Antibody substitutions against rat sulfhydryl oxidase 1

The binder, an antibody Fv, covers a mostly helical surface on the ERV/ALR domain of rat sulfhydryl oxidase 1, where nonpolar and polar side chains lie beside a loop.

Target sequence: SEPHFRGFPCSLWVLFHFLTVQAHRYSEAHPQEPADGQEVLQAMRSYVQSFFGCRDCANHFEQMAAASMHQVKSPSNAVLWLWTSHNRVNARLSGALSEDPQFPKVQW

Starting antibody: VH: QITLKESGPTLVKPTQTLTLTCTFSGFSIANPGGAPSWIRQPPGKALEWLALILFHDFKINNPSLKSRLTVTKDTSKNQVVLTMTNMDPVDTATYYCARMYMSHSFDYWGQGTLVTVSS VL: DIQMTQSPSSLSTSVGDRVTITCRASQGIGNALAWYQQKPGKAPKLLIYEATSLQSGVASRFSGSGSGTDFTFTISSLQPEDVATYFCQQYGDMHTTFGQGTKLEIK

A model of the two together, with the target as the first chain:
């Protein structure tokens, strides 16, 4: 079969969005367990740094995380943070990047 | 291009339930990059954010009002609905729908609809 | 929650003047701040997002600066059509809040 390298980034985004929503659902079901949303996002951050093949993409994600991930204080914030980060990735790719032909515009 | 239009009653009695509909044109609310939102402005006062709904139906409500608010969307009609229970004269305001996109700011707004709550 | 203090509450200046409006956040919000223009009877219009980024279609005389807690909105040369109320919005946490506004008039 053909290589579907573009499909991997879309599948990863779907997984990441699913995980933040599930972390919020878990938090709602366990109100006695305080949660700040950091666990799921830090796991994603670590995974991207360790295993994501596109190093420019991994570095960009790390830059966004370093700049603002510490501001996430709840699982709901984590859902919104990831949604915003995804939009920023899409805007950067659509506006600036004929120089990255491996990642066509808009990966939703 | 992208337009939003609020519709619903302009006069509501205390204790009644307000239902407002926002119809999007030029942008599909199924698009995961945008988040339909509701914001109100009492006459002469600051804007107050009410609620938003994301593409996977995740909802965030203003916590001071959250037991009173319900936000739903109908992708087939390209509409978002706000329901607010137990209306009171202090809820008199212009109600806007808006789109949150990119950075949690609101880049497109409807014209707004004034809802007056009085006997 | 994060409170926004906007100043001045009103301002009256002449066409061609430089206008400066400030917002201060009760805690650090990085660059998570937007500026809006609202004319009487109309919805707000987004001018600036992420503290400094000009929204598409907005005149270049509008600008924003600042980060952290102190933010400034500037109109480099006031035009008659700029008579409006201007608001900041913080989105440094998920419960976004708006400043109380600055009413700008031409004397």
């Amino acid at each position: 079969s053909e290589p579907h390298f573009r499909g991997f980034p879309c599948s990863l985004w779907v997984l990441f969005h699913f995980l933040t929503v599930q972390a919020h659902r878990y938090s709602e079901a366990h109100p006695q367990e305080p949660a700040d949303g950091q666990e799921v996002l830090q796991a994603m951050r670590s995974y991207v740094q360790s295993f994501f093949g596109c190093r420019d993409c991994a570095n960009h994600f790390e830059q966004m995380a370093a700049a603002s991930m510490h501001q996430v204080k709840s699982p709901s914030n984590a859902v919104l943070w990831l949604w915003t980060s995804h939009n920023r990735v899409n805007a950067r790719l659509s506006g600036a990047l004929s120089e990255d032909p491996q990642f066509p515009k808009v990966q939703w | 291009q992208i337009t939003l239009k609020e519709s619903g009653p302009t006069l509501v009695k205390p204790t009644q339930t307000l239902t407002l509909t926002c119809t999007f044109s030029g942008f599909s609310i199924a698009n995961p990059g945008g988040a339909p939102s509701w914001i109100r402005q009492p006459p002469g006062k600051a804007l107050e954010w009410l609620a938003l709904i994301l593409f996977h139906d995740f909802k965030i409500n203003n916590p001071s009002l959250k037991s009173r608010l319900t936000v739903t969307k109908d992708t087939s009609k390209n509409q978002v609905v706000l329901t607010m229970t137990n209306m009171d004269p202090v809820d008199t305001a212009t109600y806007y729908c808006a789109r949150m996109y990119m950075s949690h700011s609101f880049d497109y707004w409807g014209q707004g609809t004034l809802v007056t709550v009085s006997s | 929650d994060i409170q926004m203090t906007q100043s001045p509450s009103s301002l009256s200046t002449s066409v061609g003047d430089r206008v400066t409006i400030t917002c201060r956040a009760s805690q650090g919000i990085g660059n998570a701040l937007a500026w809006y223009q609202q004319k009487p009877g109309k919805a707000p219009k987004l001018l600036i997002y992420e503290a400094t980024s000009l929204q598409s279609g907005v005149a270049s005389r509008f600008s924003g600066s600042g980060s952290g807690t102190d933010f400034t909105f500037t109109i480099s040369s006031l035009q008659p059509e700029d008579v409006a109320t201007y608001f900041c919005q913080q989105y440094g946490d998920m419960h976004t809040t708006f400043g109380q506004g600055t009413k700008l008039e031409i004397k």

Nothing here is measured in a laboratory: both structures and outcomes are computed predictions. Numbering runs sequentially along each chain rather than by an antibody scheme. Antibody residues are marked heavy or light, and all others belong to the target. Each mutant is compared with the parent sequence, the best design so far, which changes only where stated.

1. Problem: Heavy His104 contacts target Leu80 and hydrogen-bonds to Thr84. Does changing heavy histidine 104 to leucine improve predicted binding? Solution: Yes, and this becomes the parent sequence. Leucine gives up the hydrogen bond but lies against Leu80, Trp83 and Thr84, suggesting that this largely nonpolar patch prefers a hydrophobic partner.

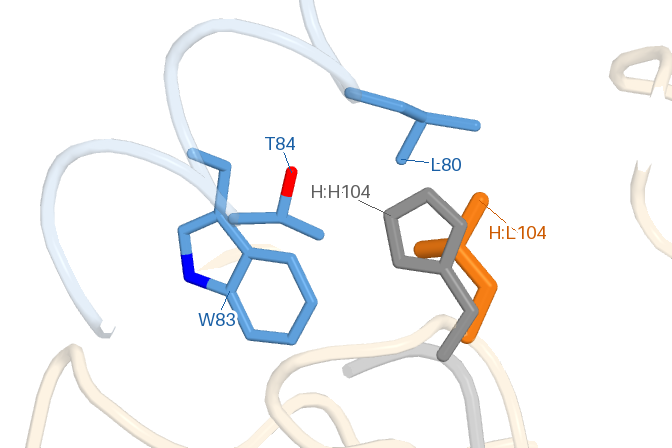
Heavy histidine 104 (gray) to leucine (orange), with target Leu80, Trp83 and Thr84 (blue). Throughout, dashed lines are the polar contacts of just the one model drawn; only those that persist from model to model count as bonds in the text.

2. Problem: Heavy His56 rests on target Val21. Is changing heavy histidine 56 to asparagine expected to increase affinity? Solution: No; essentially no change is expected. Asparagine only grazes His17 and Val21, while contacts with Ser98 and Phe103 appear elsewhere. The histidine ring seems dispensable.

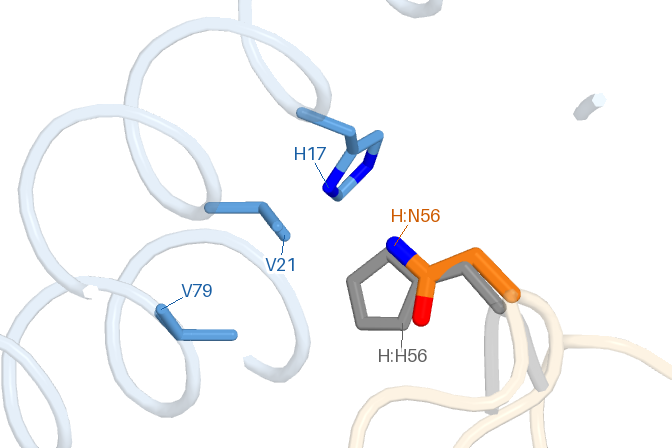
Heavy histidine 56 to asparagine, with target His17, Val21 and Val79.

3. Problem: This mutant changes heavy glycine 33 to threonine, phenylalanine 58 to glutamine and methionine 100 to phenylalanine, plus light methionine 94 to glutamine. The originals touch, respectively, Asn87; Val21, His24 and Val79; Trp83; and Ser76. Should I expect binding to stay intact or change? Solution: Expect a large change for the worse. The antibody cannot be placed reliably on the target, so contacts cannot explain the loss.

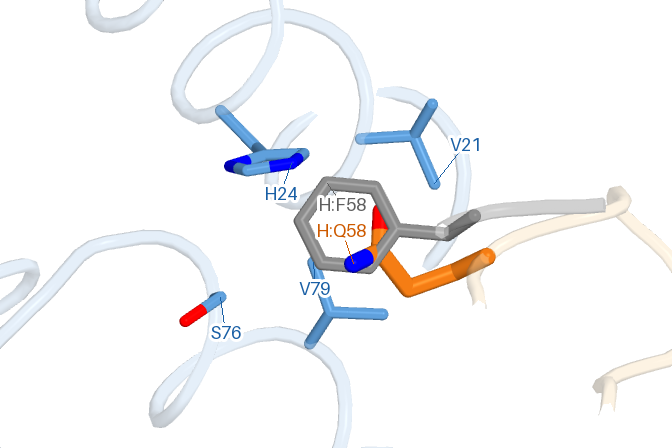
Heavy phenylalanine 58 to glutamine, with target Val21, His24, Ser76 and Val79.

4. Problem: The backbone of heavy Gly33 hydrogen-bonds to Asn87. Judge heavy glycine 33 to glutamate: does predicted binding drop? Solution: No, it holds steady. The bond survives and glutamate reaches Gln107, although heavy Leu104 leaves Leu80. There appears to be room for a side chain here.

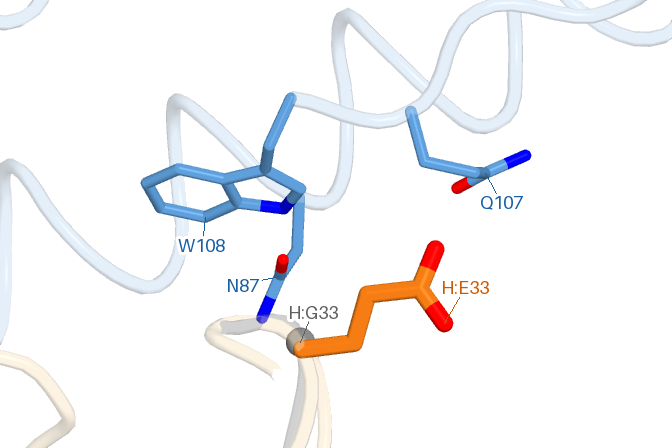
Heavy glycine 33 to glutamate, with target Asn87, Gln107 and Trp108.

5. Problem: Heavy Met102 leans on Arg88. Does changing heavy methionine 102 to glycine hurt modelled binding? Solution: No, it is essentially unchanged. Glycine merely skims Trp83, Thr84 and Asn87, so the methionine probably contributes little overall.

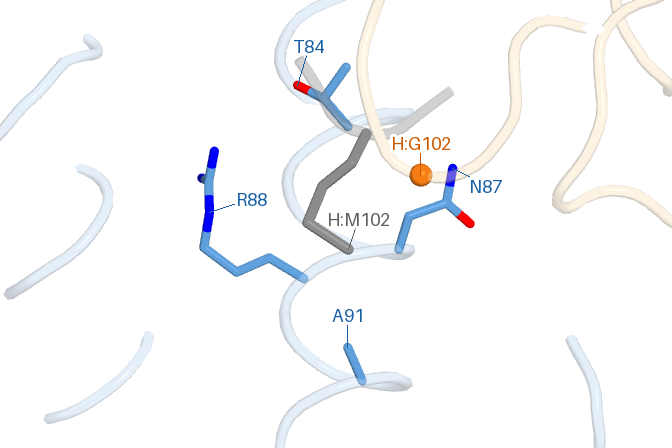
Heavy methionine 102 to glycine, with target Thr84, Asn87 and Arg88.

6. Problem: The substitutions are heavy glycine 33 to leucine and methionine 100 to tryptophan, with light glycine 30 to glutamine and glutamate 50 to tyrosine. In order, the originals bond to Asn87, contact Trp83, graze Gln71 and form a salt bridge with Arg88. Would this be predicted to mature affinity? Solution: No, predicted affinity erodes sharply. The antibody shifts, with leucine against Val106 and Trp108 and tyrosine hydrogen-bonded to Arg88. Added bulk or the lost charge pair could be responsible.

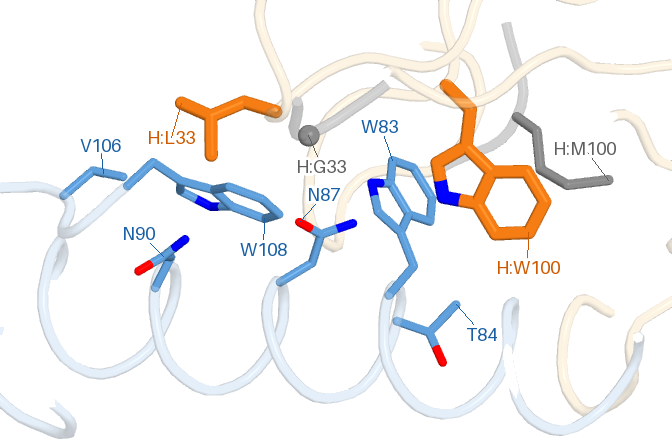
Heavy glycine 33 to leucine and methionine 100 to tryptophan, with target Trp83, Asn87, Val106 and Trp108.

7. Problem: Heavy Gly34 only brushes Trp83. Does changing heavy glycine 34 to isoleucine improve predicted binding? Solution: No, it is roughly neutral. Isoleucine makes similarly marginal contact, so its extra carbons apparently add little to this interface.

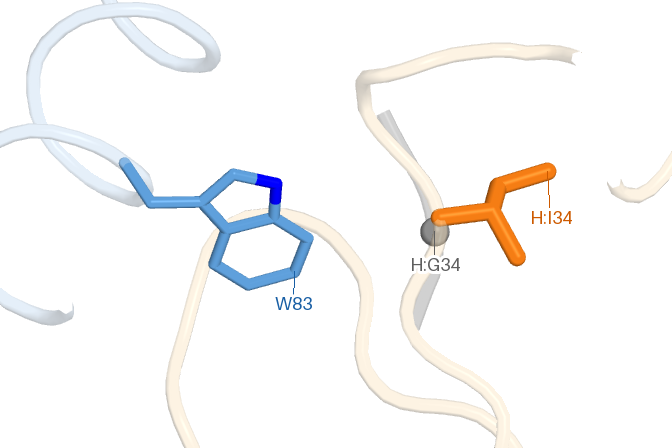
Heavy glycine 34 to isoleucine, with target Trp83.

8. Problem: Consider heavy proline 32 to valine, glycine 33 to lysine and methionine 102 to isoleucine, with light methionine 94 to serine. The first two originals bond through their backbones to Trp83 and Asn87; the methionines touch Arg88 and Ser76. Is affinity expected to increase? Solution: No; it is expected to stay level. Valine and lysine both hydrogen-bond to Asn87, isoleucine reaches Phe103, and serine bonds to Ser76. Packing lost elsewhere at Trp83 and Leu80 may offset these gains.

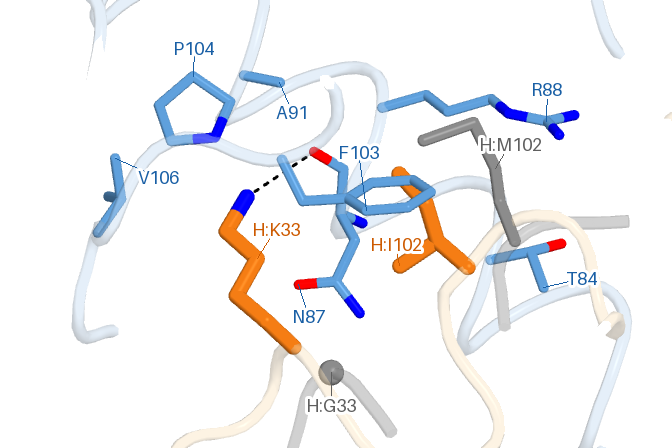
Heavy methionine 102 to isoleucine and glycine 33 to lysine, with target Asn87, Arg88, Phe103 and Val106.

9. Problem: The heavy chain changes proline 32 to valine, histidine 56 to aspartate, methionine 100 to glycine and methionine 102 to isoleucine. The originals meet Trp83, Val21, Trp83 and Arg88, respectively. Should I expect binding to stay intact or change? Solution: Expect it to worsen. Aspartate bonds to His17, but glycine makes no lasting contact, the antibody shifts, and heavy Phe55 leaves Trp83. Uncovering that tryptophan is a plausible cost, though no substitution is isolated.

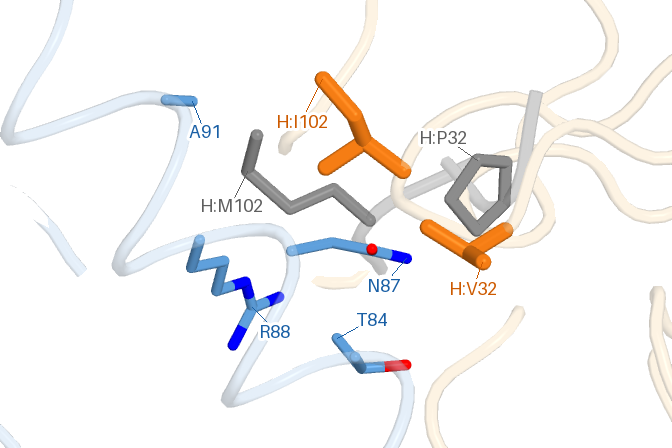
Heavy methionine 102 to isoleucine and proline 32 to valine, with target Thr84, Asn87 and Arg88.

10. Problem: Heavy Met102 contacts Arg88, light Gly92 grazes Gln71 and Asn77, and light Met94 touches Ser76. Judge heavy methionine 102 to glycine with light glycine 92 to serine and methionine 94 to alanine: does predicted binding drop? Solution: No, it climbs slightly, and this becomes the parent sequence. Serine has no stable contact, but alanine's backbone bonds to Asn77. Since the heavy substitution alone is neutral, the light substitutions or the combination probably supply the gain.

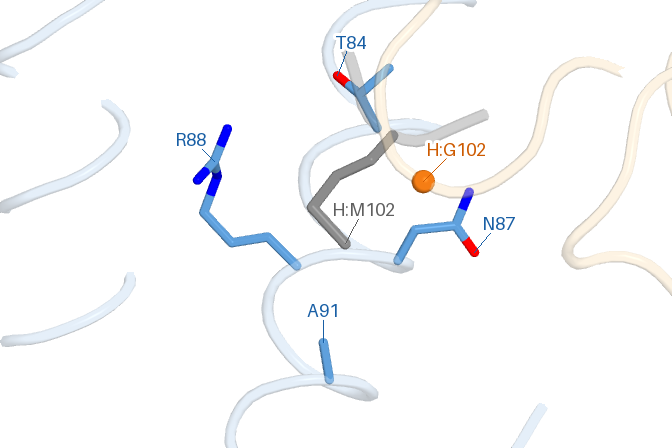
Heavy methionine 102 to glycine, with target Thr84, Asn87, Arg88 and Ala91.

11. Problem: Take heavy leucine 54 to phenylalanine, phenylalanine 55 to tyrosine and phenylalanine 58 to glutamine, with light glutamate 50 to tyrosine. The heavy originals cover His17, Val21, His24, Val79, Leu80, Trp83 and Trp108, while the glutamate pairs with Arg88. Does predicted binding improve? Solution: No, it becomes much worse. Heavy Tyr55 loses His17 and Trp83, and the salt bridge disappears. Glutamine's new hydrogen bonds to His24 and Arg25 apparently cannot compensate.

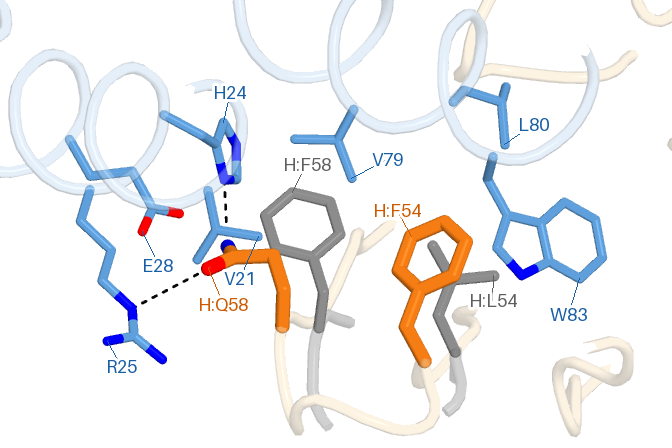
Heavy phenylalanine 58 to glutamine and leucine 54 to phenylalanine, with target His24, Arg25, Leu80 and Trp83.

12. Problem: This mutant changes heavy glycine 34 to leucine, phenylalanine 55 to valine and methionine 100 to tyrosine, plus light aspartate 93 to asparagine. The heavy originals border Trp83, the phenylalanine also touching His17 and Trp108; the aspartate grazes Asn77. Would this be predicted to mature affinity? Solution: No, computed affinity falls steeply. Tyrosine contacts Leu80 and Trp83, but valine keeps only Trp108, and heavy Leu54 and heavy Ile60 leave Leu80. The missing ring and crowding by tyrosine are both possible causes.

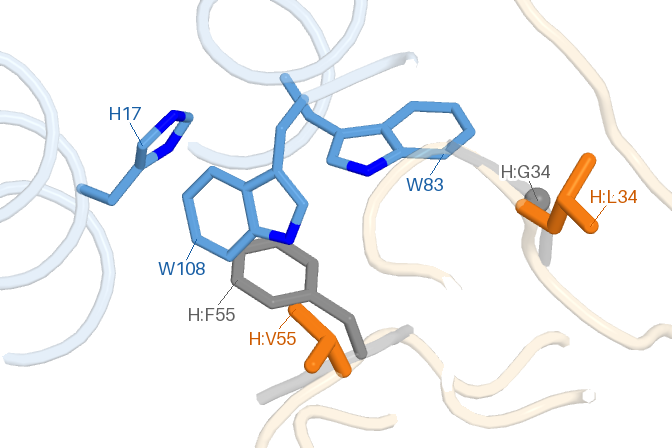
Heavy phenylalanine 55 to valine and glycine 34 to leucine, with target His17, Trp83 and Trp108.

13. Problem: Take heavy glycine 33 to glutamate, histidine 56 to asparagine and isoleucine 60 to leucine, with light glycine 30 to serine. In order, the originals bond to Asn87, touch Val21, touch Leu80 and graze Gln71. Does predicted binding improve? Solution: Yes, and this becomes the parent sequence. Glutamate lies against Asn87 and Trp108 and hydrogen-bonds to Asn90, leucine meets Ser76, and serine bonds to Gln71. The first two substitutions are individually neutral in an earlier parent, so the gain may reflect the other two or the combination.

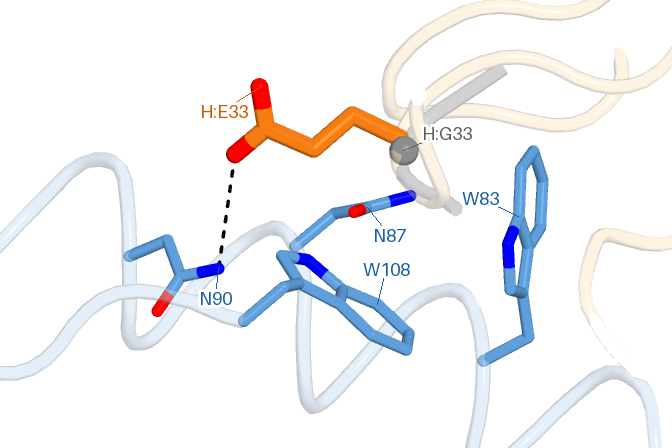
Heavy glycine 33 to glutamate, with target Trp83, Asn87, Asn90 and Trp108.

14. Problem: Heavy Gly34 still just brushes Trp83. Is changing heavy glycine 34 to isoleucine expected to increase affinity in this parent sequence? Solution: Yes, a slight increase is expected, and the substitution is carried forward. Isoleucine hardly engages Trp83, but the backbone of heavy Gly102 gains a bond to Asn87. Given mutant 7, the benefit seems indirect and dependent on the surrounding sequence.

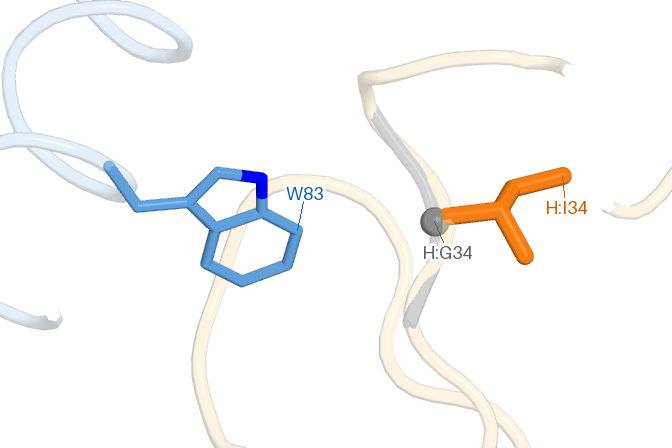
Heavy glycine 34 to isoleucine, beside target Trp83.

15. Problem: Consider heavy glycine 102 to glutamine and leucine 104 to serine, with light serine 92 to glutamine and aspartate 93 to glutamine. The glycine bonds to Asn87, the leucine covers Leu80, Trp83 and Thr84, and both light residues graze Asn77. Should I expect binding to stay intact or change? Solution: Expect a change for the worse. Both light glutamines hydrogen-bond to Gln71, but heavy Ser104 scarcely reaches the leucine's patch. Lost hydrophobic contact probably outweighs the polar gains.

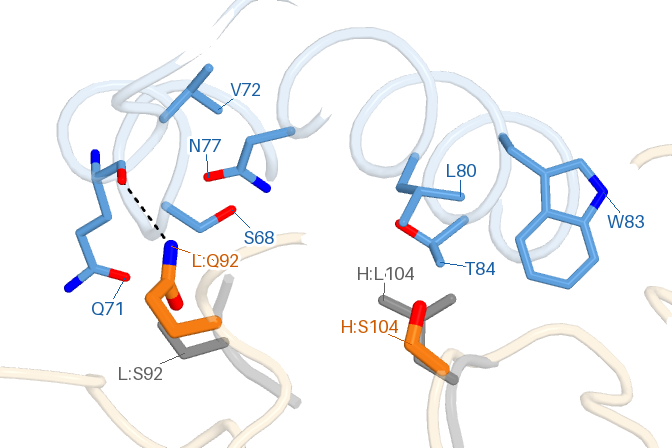
Light serine 92 to glutamine and heavy leucine 104 to serine, with target Gln71, Asn77, Leu80 and Trp83.

16. Problem: Heavy Pro32 meets Trp83 and Trp108, heavy Asn56 skims His17 and Val21, and light Ala94 touches Ser76 and Asn77. Judge heavy proline 32 to leucine and asparagine 56 to aspartate with light alanine 94 to glutamate: does predicted binding drop? Solution: Yes, it drops. Aspartate bonds to His17 and glutamate to Ser74 and Ser76, yet heavy Phe55 leaves Trp108 and heavy Lys66 loses its salt bridge with Glu28. Stripping water from two new charges may also be costly.

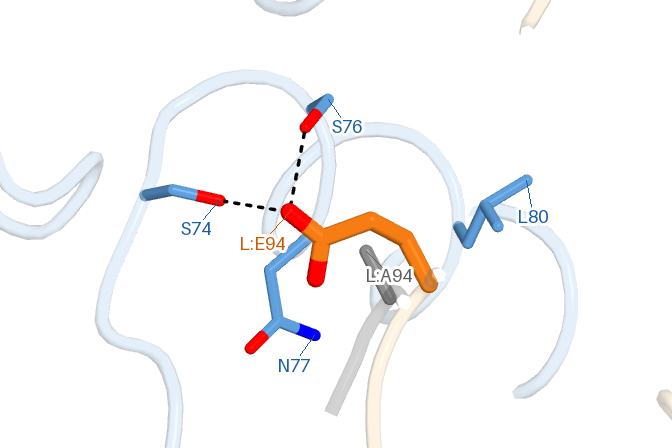
Light alanine 94 to glutamate, with target Ser74, Ser76, Asn77 and Leu80.

17. Problem: The substitutions are heavy proline 32 to serine, phenylalanine 55 to glycine and serine 103 to glycine, with light aspartate 93 to serine. The proline and phenylalanine engage Trp83 and Trp108, the phenylalanine also His17; the others make only glancing contact. Does this hurt modelled binding? Solution: Yes, it does. Heavy Ser32 adds a bond to the Trp108 backbone, but heavy Gly55 hardly reaches Trp83. Removing the aromatic ring is the likeliest cause, though it is not tested alone.

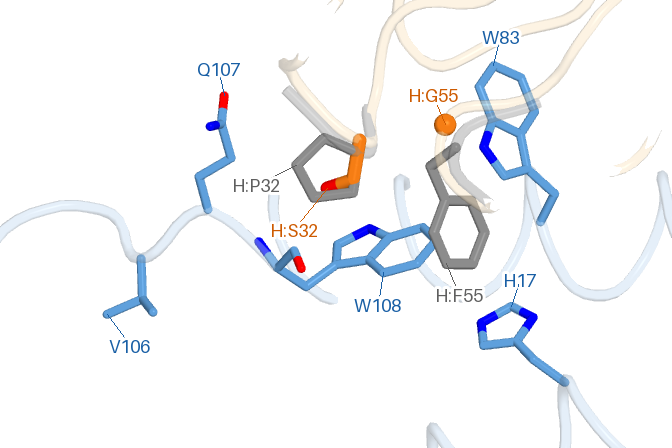
Heavy proline 32 to serine and phenylalanine 55 to glycine, with target His17, Trp83 and Trp108.

18. Problem: Heavy Asn31 has no persistent target contact. Would changing heavy asparagine 31 to leucine be predicted to mature affinity? Solution: No, predicted affinity stays flat. Some contacts rearrange elsewhere, but leucine also finds no stable partner, suggesting a peripheral position.

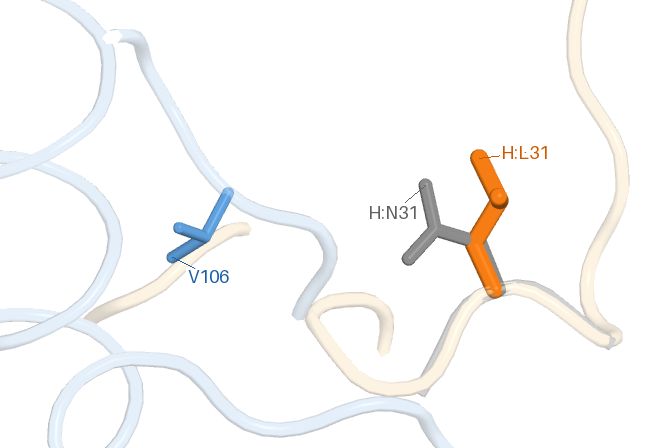
Heavy asparagine 31 to leucine, with target Val106.

Mutant 14 is the best design overall, with a confidently modelled interface and predicted binding far better than the start's. It combines the substitutions of mutants 1, 10, 13 and 14.

Final antibody: VH: QITLKESGPTLVKPTQTLTLTCTFSGFSIANPEIAPSWIRQPPGKALEWLALILFNDFKLNNPSLKSRLTVTKDTSKNQVVLTMTNMDPVDTATYYCARMYGSLSFDYWGQGTLVTVSS VL: DIQMTQSPSSLSTSVGDRVTITCRASQGISNALAWYQQKPGKAPKLLIYEATSLQSGVASRFSGSGSGTDFTFTISSLQPEDVATYFCQQYSDAHTTFGQGTKLEIK

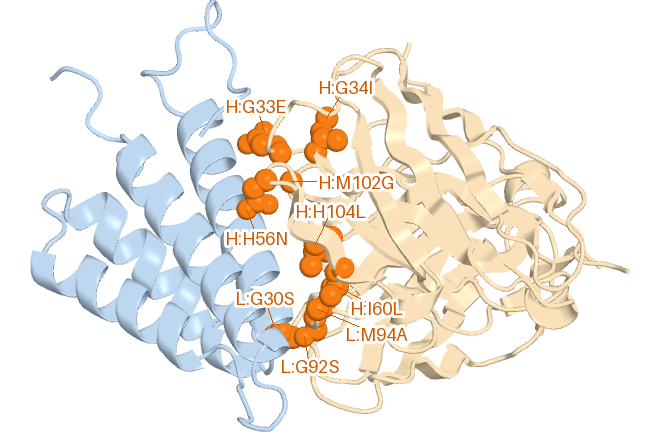
The final complex, with the target pale blue, the antibody pale orange and side chains that differ from the start as orange spheres.

The predictions favor hydrophobic cover over target Leu80 and Trp83, supplied by leucines at heavy 52, 54 and 104, heavy Ala35 and heavy Met100. Of these, only heavy Leu104 is supported by a single substitution. They also favor phenylalanine at heavy 55, spanning His17, Trp83 and Trp108, and at heavy 58, against Val21, His24 and Val79.

Around this core, the favored design pairs light Glu50 with Arg88 and heavy Lys66 with Glu28. It hydrogen-bonds heavy Glu33 to Asn90, uses the backbones of heavy Pro32 and heavy Gly102 to hold Trp83 and Asn87, and keeps a small residue at light 94. Heavy positions 31, 33, 34, 56 and 102 tolerate some variety.

Every mutant replacing heavy Phe55, heavy Phe58, heavy Met100 or light Glu50 fares worse, although always alongside other substitutions. The predictions therefore favor keeping those residues, and avoiding trades of core hydrophobic contact for extra hydrogen bonds at the rim.